Target: beta-phosphoglucomutase from Bacillota.

Target sequence: MEYQGIIFDFNGTLFFDNDKHVKAWNEISKILRGKEITLEELHTKLNGTPNIQNILYFTDGKATKEELEKYSQKKEEYYRQFCKEDTEKFHLVDGVCEFFDHLKEKDIPFTIASASIKENIDFFIESFGLDRWIKPEDIVYDDGTYENKIAMFHKAADVIGIDMKDIRIYEDSNSGIRNAYDAGCEQIVVICDKENEEEFLKRPGVIEVMQDFSFAKEL

Starting minibinder: SRERFRRRFNKIEKRFQEVVKRSKDGDDDDDLEEIEDEVQDLLEELSDLLMDAIHSDDGGDDEDLEEFIKLFLQILEFQQSVRERRQ

In silico complex, binder last:
């Protein structure tokens, strides 16, 4: 299946950062309830869940507007701190730089569509030098103007000037895959662990599953 | 704008009502898996709405935000009920 442009998700796709999110939530859990998150809680209640959902969970549904705002912001501050502290793992996924170089060489337009907030996007741009490949103004992020990620994917398609039917989307999450398909993409490539390959391959629009971008080293 | 947030909320609420109706029609694990996936999508969209409204200069009407949080808690309660049916 041929493509004329690419949209990439970021967290969990171009940058493996789940352990940093978990560490950040442990700090918030200690503040809000005096204890760390258990492995059971992580797997059954807090895996891939929005900030608001996690804060409501830690507060038994009682978090105020001020607490939701405060602790969502504080969690992302911890997350960024933990990213920087783990210098060994603070890099783009294996093969991403080579793939971006290849796409630039071939004049294939691409950008990022991320549910991340501006502060995290600015952090990623500075930390990974993303402006080597993508103009910062072309990166689509949660700036408060999009109803959902479907709308973000449509904006990203507009930014790169390619019809969604000719776009390949790289994603790692169930909701991202569903939103990519609902946006009109039928060329979804999923980044996931090997044990989850069969589950993801059955999802509508998914054409391939891989663990990283190391294939790009042979391009 | 406050009208933009209200429109997003209304769409989410409508989709939630349709999901609740469908949950009464389907009972096998494949039907409930689809329901649970859509419920998680609704929670993510409502979370984005809440955070956008909290951070917006003109989206800070406390009565609207309380309504949005109330729906969030209703969807969470429904999610738990679906998960219990899948056990």
């Amino acid at each position: 299946m041929e493509y004329q442009g690419i949209i990439f998700d970021f967290n969990g796709t171009l940058f493996f950062d789940n352990d940093k999110h978990v560490k950040a939530w442990n700090e918030i859990s200690k503040i809000l309830r005096g204890k760390e998150i258990t492995l059971e809680e992580l797997h059954t209640k807090l895996n891939g869940t929005p900030n608001i959902q996690n804060i409501l969970y830690f507060t038994d549904g009682k978090a105020t507007k001020e607490e939701l705002e405060k602790y969502s912001q504080k969690k992302e501050e911890y997350y960024r701190q933990f990213c920087k502290e783990d210098t060994e793992k603070f890099h783009l996924v294996d093969g991403v730089c080579e793939f971006f170089d290849h796409l630039k060489e071939k004049d294939i337009p691409f950008t990022i569509a991320s549910a991340s907030i501006k502060e995290n996007i600015d952090f990623f741009i500075e930390s990974f030098g993303l402006d080597r490949w993508i103009k910062p103004e072309d990166i689509v992020y949660d700036d408060g103007t999009y109803e959902n990620k479907i709308a973000m994917f449509h904006k990203a398609a507009d930014v790169i000037g390619i019809d969604m039917k000719d776009i390949r989307i790289y994603e790692d999450s169930n909701s991202g895959i569903r939103n990519a398909y609902d946006a009109g993409c039928e060329q979804i490539v999923v980044i996931c662990d090997k044990e989850n390959e069969e589950e993801f391959l059955k999802r509508p629009g998914v054409i391939e599953v891989m663990q990283d971008f190391s294939f790009a080293k042979e391009l | 704008s406050r009208e933009r947030f209200r429109r997003r909320f209304n769409k989410i609420e409508k989709r939630f009502q349709e999901v609740v109706k469908r949950s009464k029609d389907g009972d096998d694990d494949d039907d409930l898996e689809e329901i649970e996936d859509e419920v998680q999508d609704l929670l993510e969209e409502l979370s984005d709405l809440l955070m956008d409204a909290i951070h917006s200069d003109d989206g800070g009407d406390d009565e609207d935000l309380e309504e949005f949080i109330k729906l969030f808690l209703q969807i969470l309660e429904f999610q738990q009920s679906v998960r219990e049916r899948r056990q």

Every structure and binding effect here is a model's prediction, presumably a sensible estimate, and none has been measured.

## Variant 1

Binder L43 grazes target P50 and Q53, E45 rests against target N148, and D48 lies near the similarly charged target D142. What follows from swapping L to D at position 43, E to M at 45 and D to I at 48, all in helix 2?

Prediction: The variant greatly underperforms the starting design in silico, so the start remains the parent. No reliable complex emerges, leaving no contacts to show which swap matters.

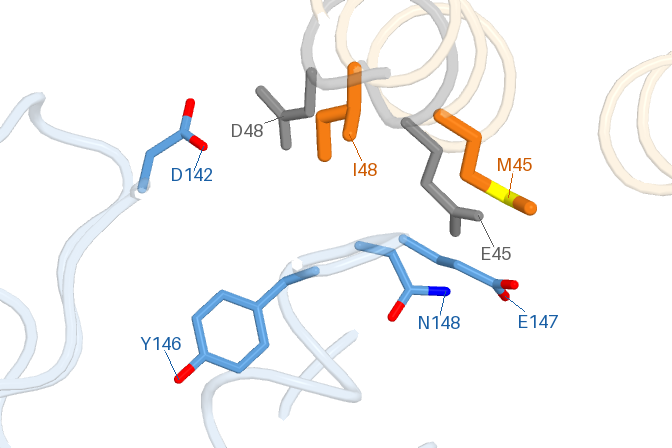
D to I at position 48 and E to M at 45 near target D142 and N148, with old side chains gray, new ones orange and target residues blue. In every panel, a dashed line is a polar contact in that particular model; some don't hold up in repeat predictions, and the text doesn't count them.

## Variant 2

Binder M51, in helix 2, nestles against target I52 and S72. How does M to F at position 51 fare?

Prediction: Binding is far less likely, by the model, which cannot place the binder reliably. A rigid ring may not fit where flexible methionine does.

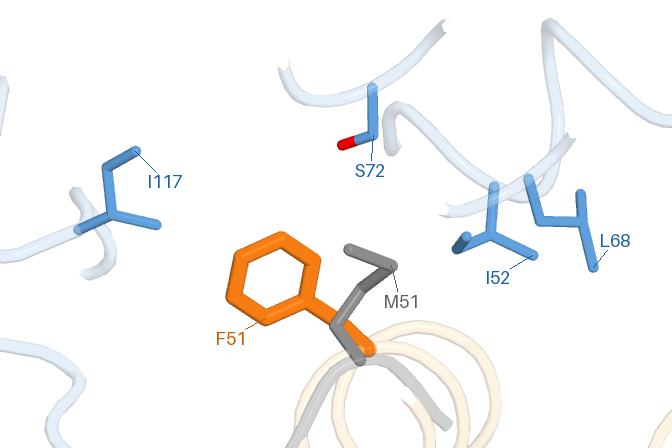
M to F at position 51, beside target I52 and S72.

## Variant 3

Binder H55 in helix 2 meets target E69, while F72 in helix 3 covers target I52, Q53 and L56. What do H to Q at position 55 and F to H at 72 do?

Prediction: The modelled interaction gets stronger, and this becomes the parent. Q55 only skims target E69, and H72 keeps target Q53 and L56. A smaller, polar ring may suit the glutamine, though neither swap is tested alone.

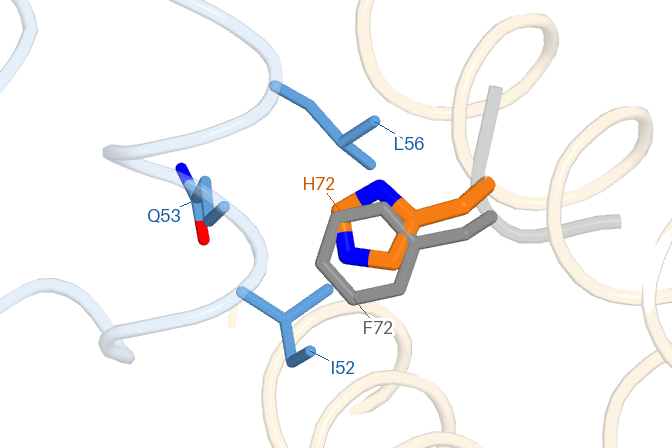
F to H at position 72, with target I52, Q53 and L56.

## Variant 4

In this parent, binder M51 leans on target I52. What about M to L at position 51?

Prediction: Leucine underperforms in silico and is dropped. It still reaches target I52, suggesting that methionine's length or unbranched shape matters beyond its hydrophobicity.

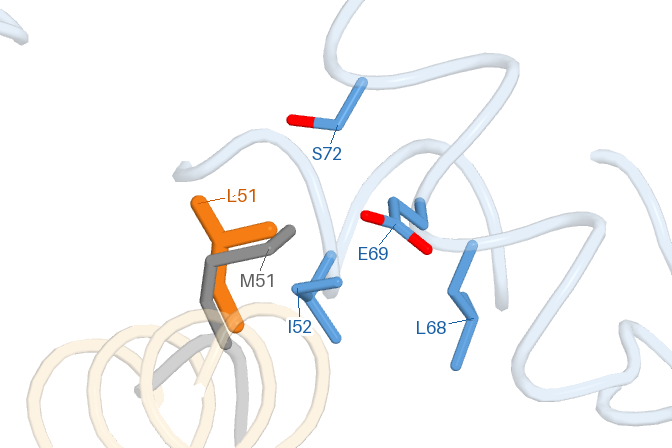
M to L at position 51, near target I52 and S72.

## Variant 5

Binder K11 in helix 1 forms a salt bridge with target E147, and M51 contacts target I52. What happens with K to H at position 11 and M to S at 51?

Prediction: The modelled interaction gets much weaker, and the parent stays. H11 loses the bridge, and S51 scarcely reaches target I52. Either the lost charge pair or the reduced nonpolar contact could be responsible.

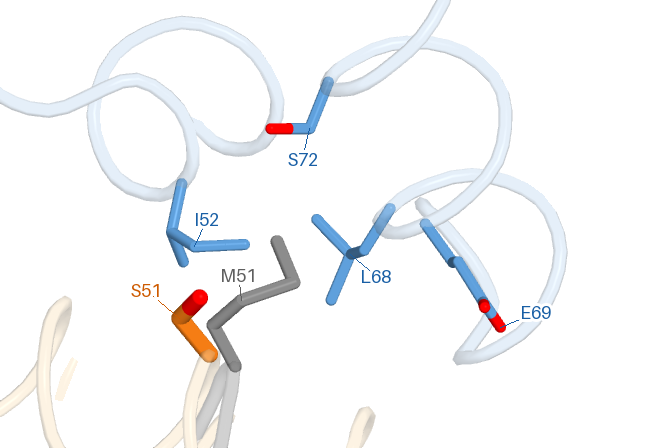
M to S at position 51, near target I52 and S72.

## Variant 6

Binder L50, in helix 2, also lies against target I52. How does L to I at position 50 compare?

Prediction: It outperforms the parent in silico and replaces it. I50 keeps the same partner, so branching nearer the backbone may improve the fit, although the contacts show no clear cause.

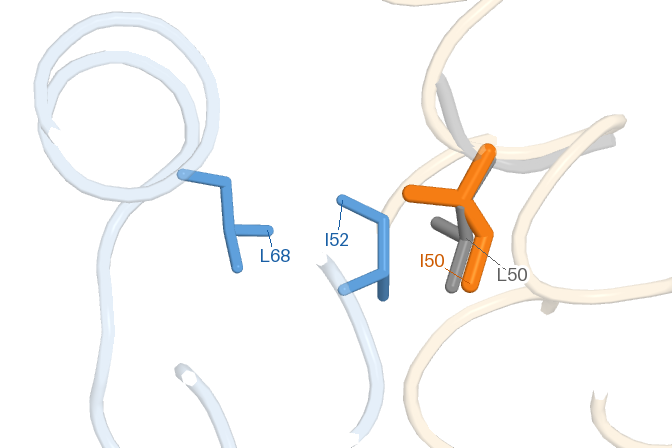
L to I at position 50, beside target I52 and L68.

## Variant 7

Binder D37 in helix 2 forms a salt bridge with target R178, and D48 sits near target D142. In helix 3, R83 hydrogen-bonds to the target's T44 backbone, near its positive K45. What comes of D to N at position 37, D to A at 48 and R to F at 83?

Prediction: This variant is more likely to bind, by the model, and becomes the parent. N37 hydrogen-bonds to target R178 through backbone and side chain, while A48 brushes target E147 and F83 brushes target T44. Removing like-charge pairings plausibly helps, but no single swap can take the credit.

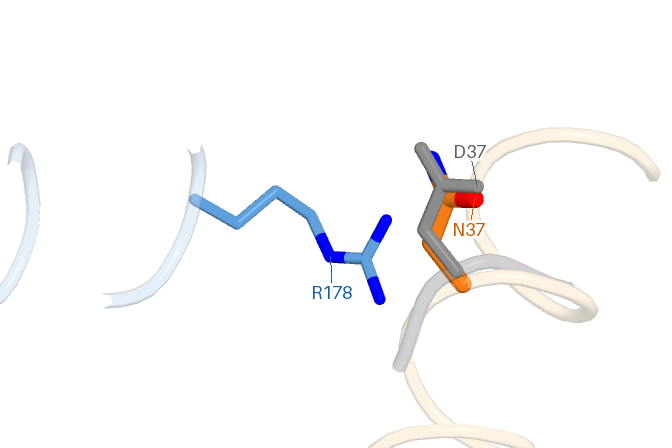
D to N at position 37, with target R178.

## Variant 8

Binder R4, in helix 1, grazes target G144 and T145. Does R to Y at position 4 matter?

Prediction: The variant performs about the same in silico and is not kept. Y4 only skims target T145 and E147, so both side chains appear peripheral.

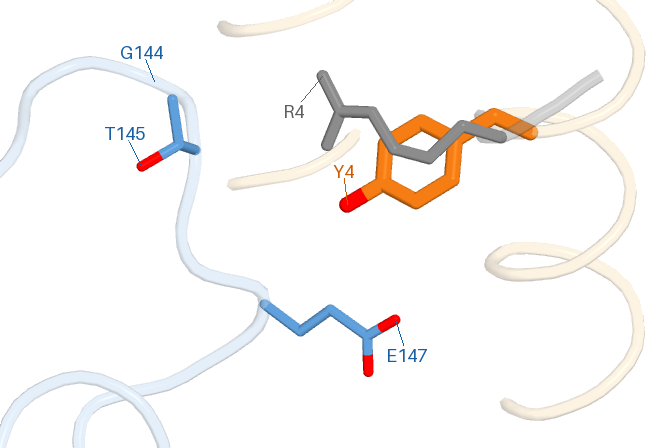
R to Y at position 4, near target G144, T145 and E147.

## Variant 9

Binder E18 in helix 1 and E36 in helix 2 have no lasting target contact, whereas M51 meets target I52. What results from E to A at position 18, E to F at 36 and M to R at 51?

Prediction: The modelled interaction weakens, so the parent stays. A18 remains uninvolved, F36 brushes target T44, and R51 keeps target I52 while forming a salt bridge with target D142. Binder L73 loses target L56. The bridge may not repay the cost of a charge beside a nonpolar patch, but the other swaps cloud the cause.

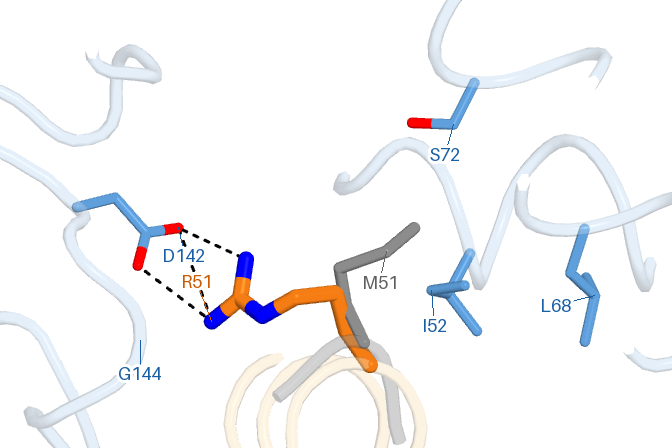
M to R at position 51, with target I52 and D142.

## Variant 10

Binder D27 sits in a loop without a regular target partner. What does D to T at position 27 do?

Prediction: Binding is about as likely, by the model, and the swap is left behind. T27 also finds no partner, which probably explains the result.

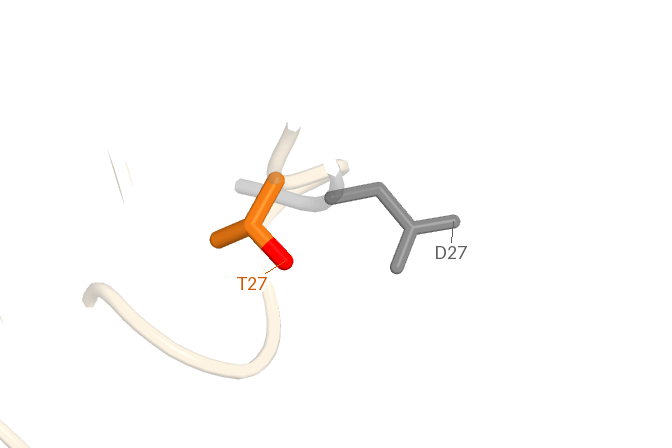
D to T at position 27, with no target residue close enough to draw.

## Variant 11

Binder Q40, in helix 2, hydrogen-bonds to target Q53. How does Q to E at position 40 fare?

Prediction: The modelled interaction holds roughly level, and the parent stays. E40 forms a salt bridge with target R178, while binder L43 loses target Q53. The new attraction may simply offset the lost contacts.

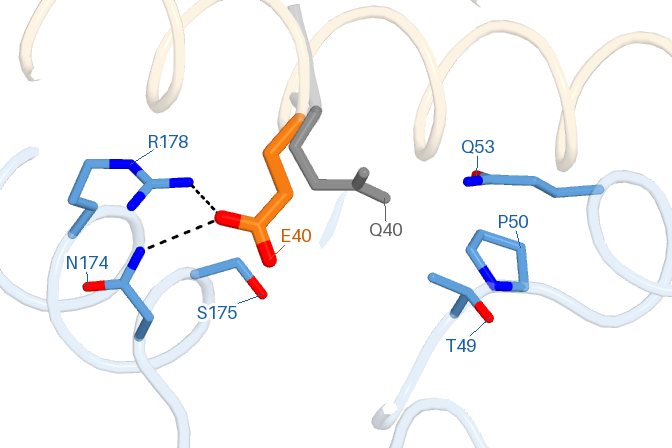
Q to E at position 40, with target Q53 and R178.

## Variant 12

Binder R8 in helix 1 lies along target E147, Q40 bonds to target Q53, and S47 in helix 2 meets target P50 and I52. What follows from R to P at position 8, Q to Y at 40 and S to A at 47?

Prediction: The combination underperforms badly in silico and is dropped. P8 loses target contact, A47 keeps only target P50, and Y40 meets target S175 and hydrogen-bonds to the target's G48 backbone. Binder E45 loses its hydrogen bond to target N148. Proline may disrupt helix 1, though its effect is not isolated.

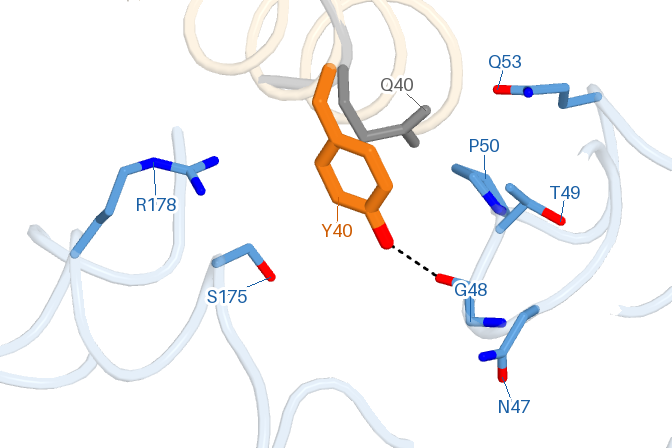
Q to Y at position 40, near target G48, Q53 and S175.

## Variant 13

In helix 2, binder E34 has no stable partner, M51 contacts target I52, and D52 meets target G144 near the acidic target D142. What about E to A at position 34, M to R at 51 and D to A at 52?

Prediction: The variant roughly matches the parent in silico and is not adopted. R51 gains a salt bridge and hydrogen bond with target D142, and A52 skims target G144. Contacts with target E147, L56 and Q53 are lost elsewhere, so gains and losses may cancel.

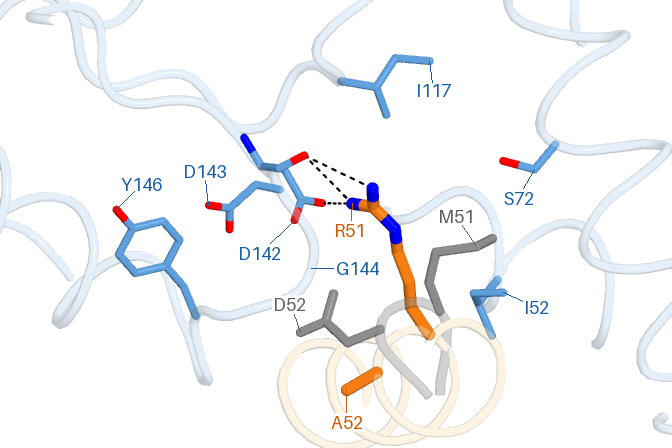
M to R at position 51 and D to A at 52, near target I52, D142 and G144.

## Variant 14

Binder L43 rests against target Q53. What is the effect of L to F at position 43?

Prediction: By the model, binding becomes less likely, so leucine stays. F43 still meets target Q53. The ring may be too bulky, but the contacts do not settle this.

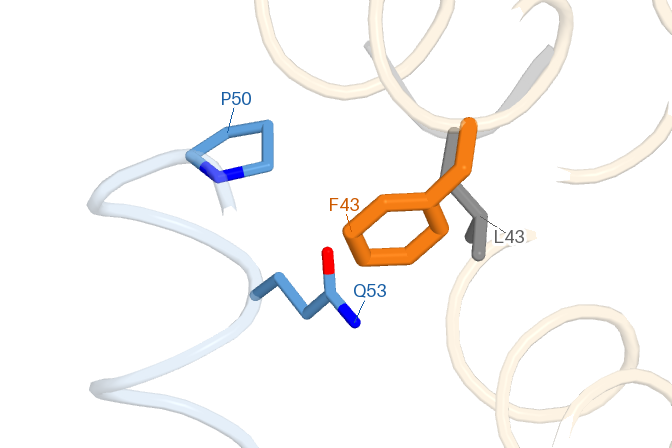
L to F at position 43, beside target P50 and Q53.

## Variant 15

Binder I69, in helix 3, touches target L68. How does I to V at position 69 compare?

Prediction: Modelled binding is essentially unchanged, and the parent stays. V69 meets target L56 instead, apparently trading one hydrophobic contact for a comparable one.

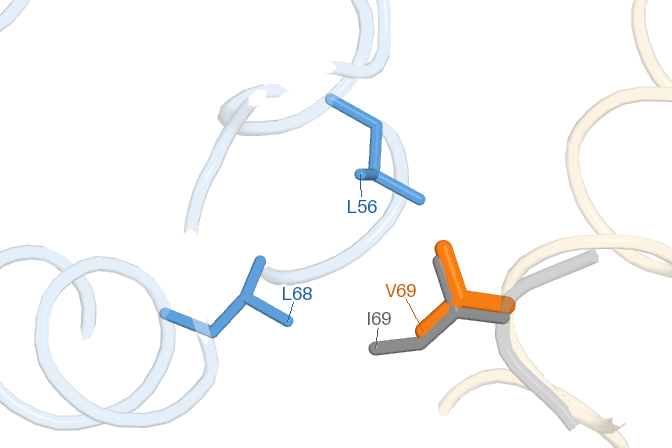
I to V at position 69, with target L56 and L68.

## Variant 16

In helix 3, binder L65 leans on target K65, and Q80 hydrogen-bonds to target K45. What do L to Y at position 65 and Q to D at 80 bring?

Prediction: The pair performs much like the parent in silico and is not kept. Y65 contacts target K65 and L68 and hydrogen-bonds to the target backbone at A63 and K65, while D80 forms a salt bridge with target K45. These polar bonds may gain little over bonds to water.

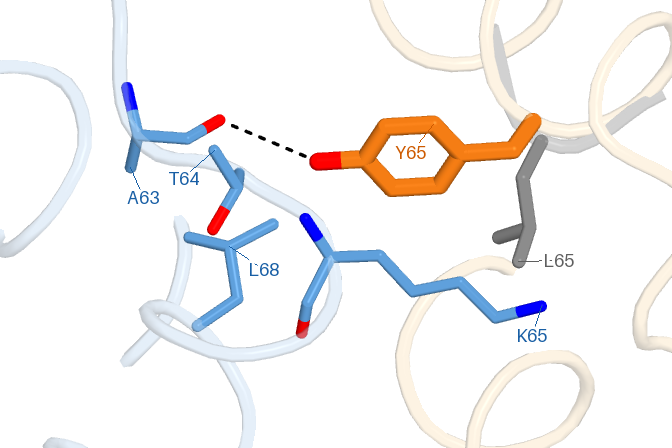
L to Y at position 65, with target A63, K65 and L68.

## Variant 17

Binder R4 lightly contacts target G144 and T145, and its loop residue D28 has no consistent partner. What happens with R to Y at position 4 and D to T at 28?

Prediction: Binding is much less likely, by the model, and both swaps are dropped. Neither new residue holds the target, binder R8 and K11 lose target E147, and N37 loses its backbone bond to target R178. Since Y4 alone is neutral, T28 or the combination may shift the pose.

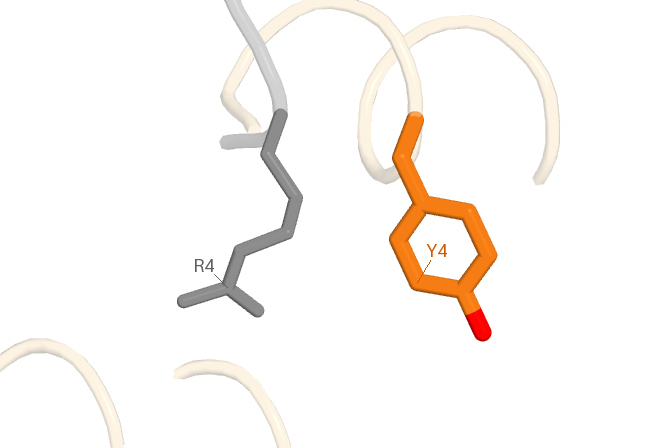
R to Y at position 4, with the old binder laid onto the new pose and no target residue close enough to draw.

## Variant 18

Binder I54 in helix 2 nestles among target K65, L68 and E69. In helix 3, L76 meets target Q53 and F83 grazes target T44. What results from I to K at position 54, L to I at 76 and F to N at 83?

Prediction: The modelled interaction gets far weaker, and the parent stays. No dependable complex emerges. Lysine beside target K65 and L68 could bring repulsion and a buried charge, but the other swaps may contribute.

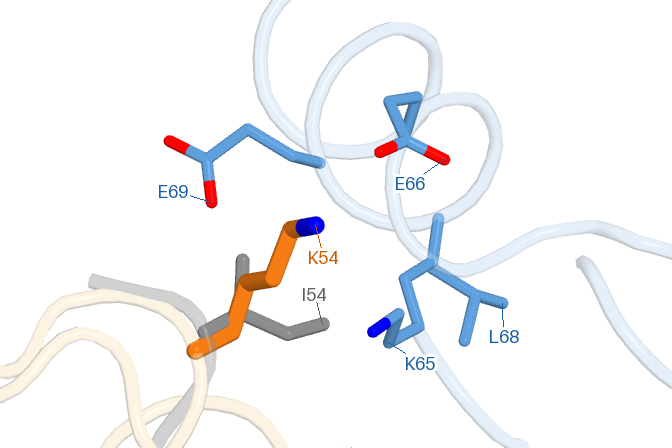
I to K at position 54, among target K65, L68 and E69.

## The final design

Variant 7, which also carries the swaps from variants 3 and 6, is best overall and far outperforms the start in silico.

Final sequence: SRERFRRRFNKIEKRFQEVVKRSKDGDDDDDLEEIENEVQDLLEELSALIMDAIQSDDGGDDEDLEEFIKLHLQILEFQQSVFERRQ

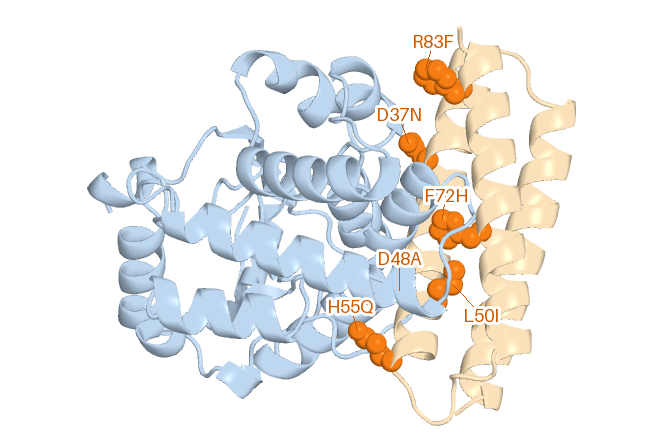
The final complex, with the target pale blue, the binder pale orange and side chains that differ from the start as orange spheres.

The predictions favor nonpolar side chains against the target's I52, L56 and L68 patch: binder I50, M51, I54, I69 and L73. Shape matters, with isoleucine preferred to leucine at 50, methionine to leucine or phenylalanine at 51, and valine tolerated at 69. Facing target Q53, they favor leucine over phenylalanine at 43 and accommodate histidine at 72.

Around this patch, the favored design keeps polar partners: binder K11 for target E147, N37 and D41 for target R178, E44 for target S175, and E45 for target N148. It is uncharged at 48 and 83, where like charges would face the target. Added salt bridges bring no predicted gain in these variants. The predictions argue against phenylalanine at 43 or 51 and, less certainly because swaps come together, against serine at 51, proline at 8, charges at 43 or 54, and changing the loop at 28.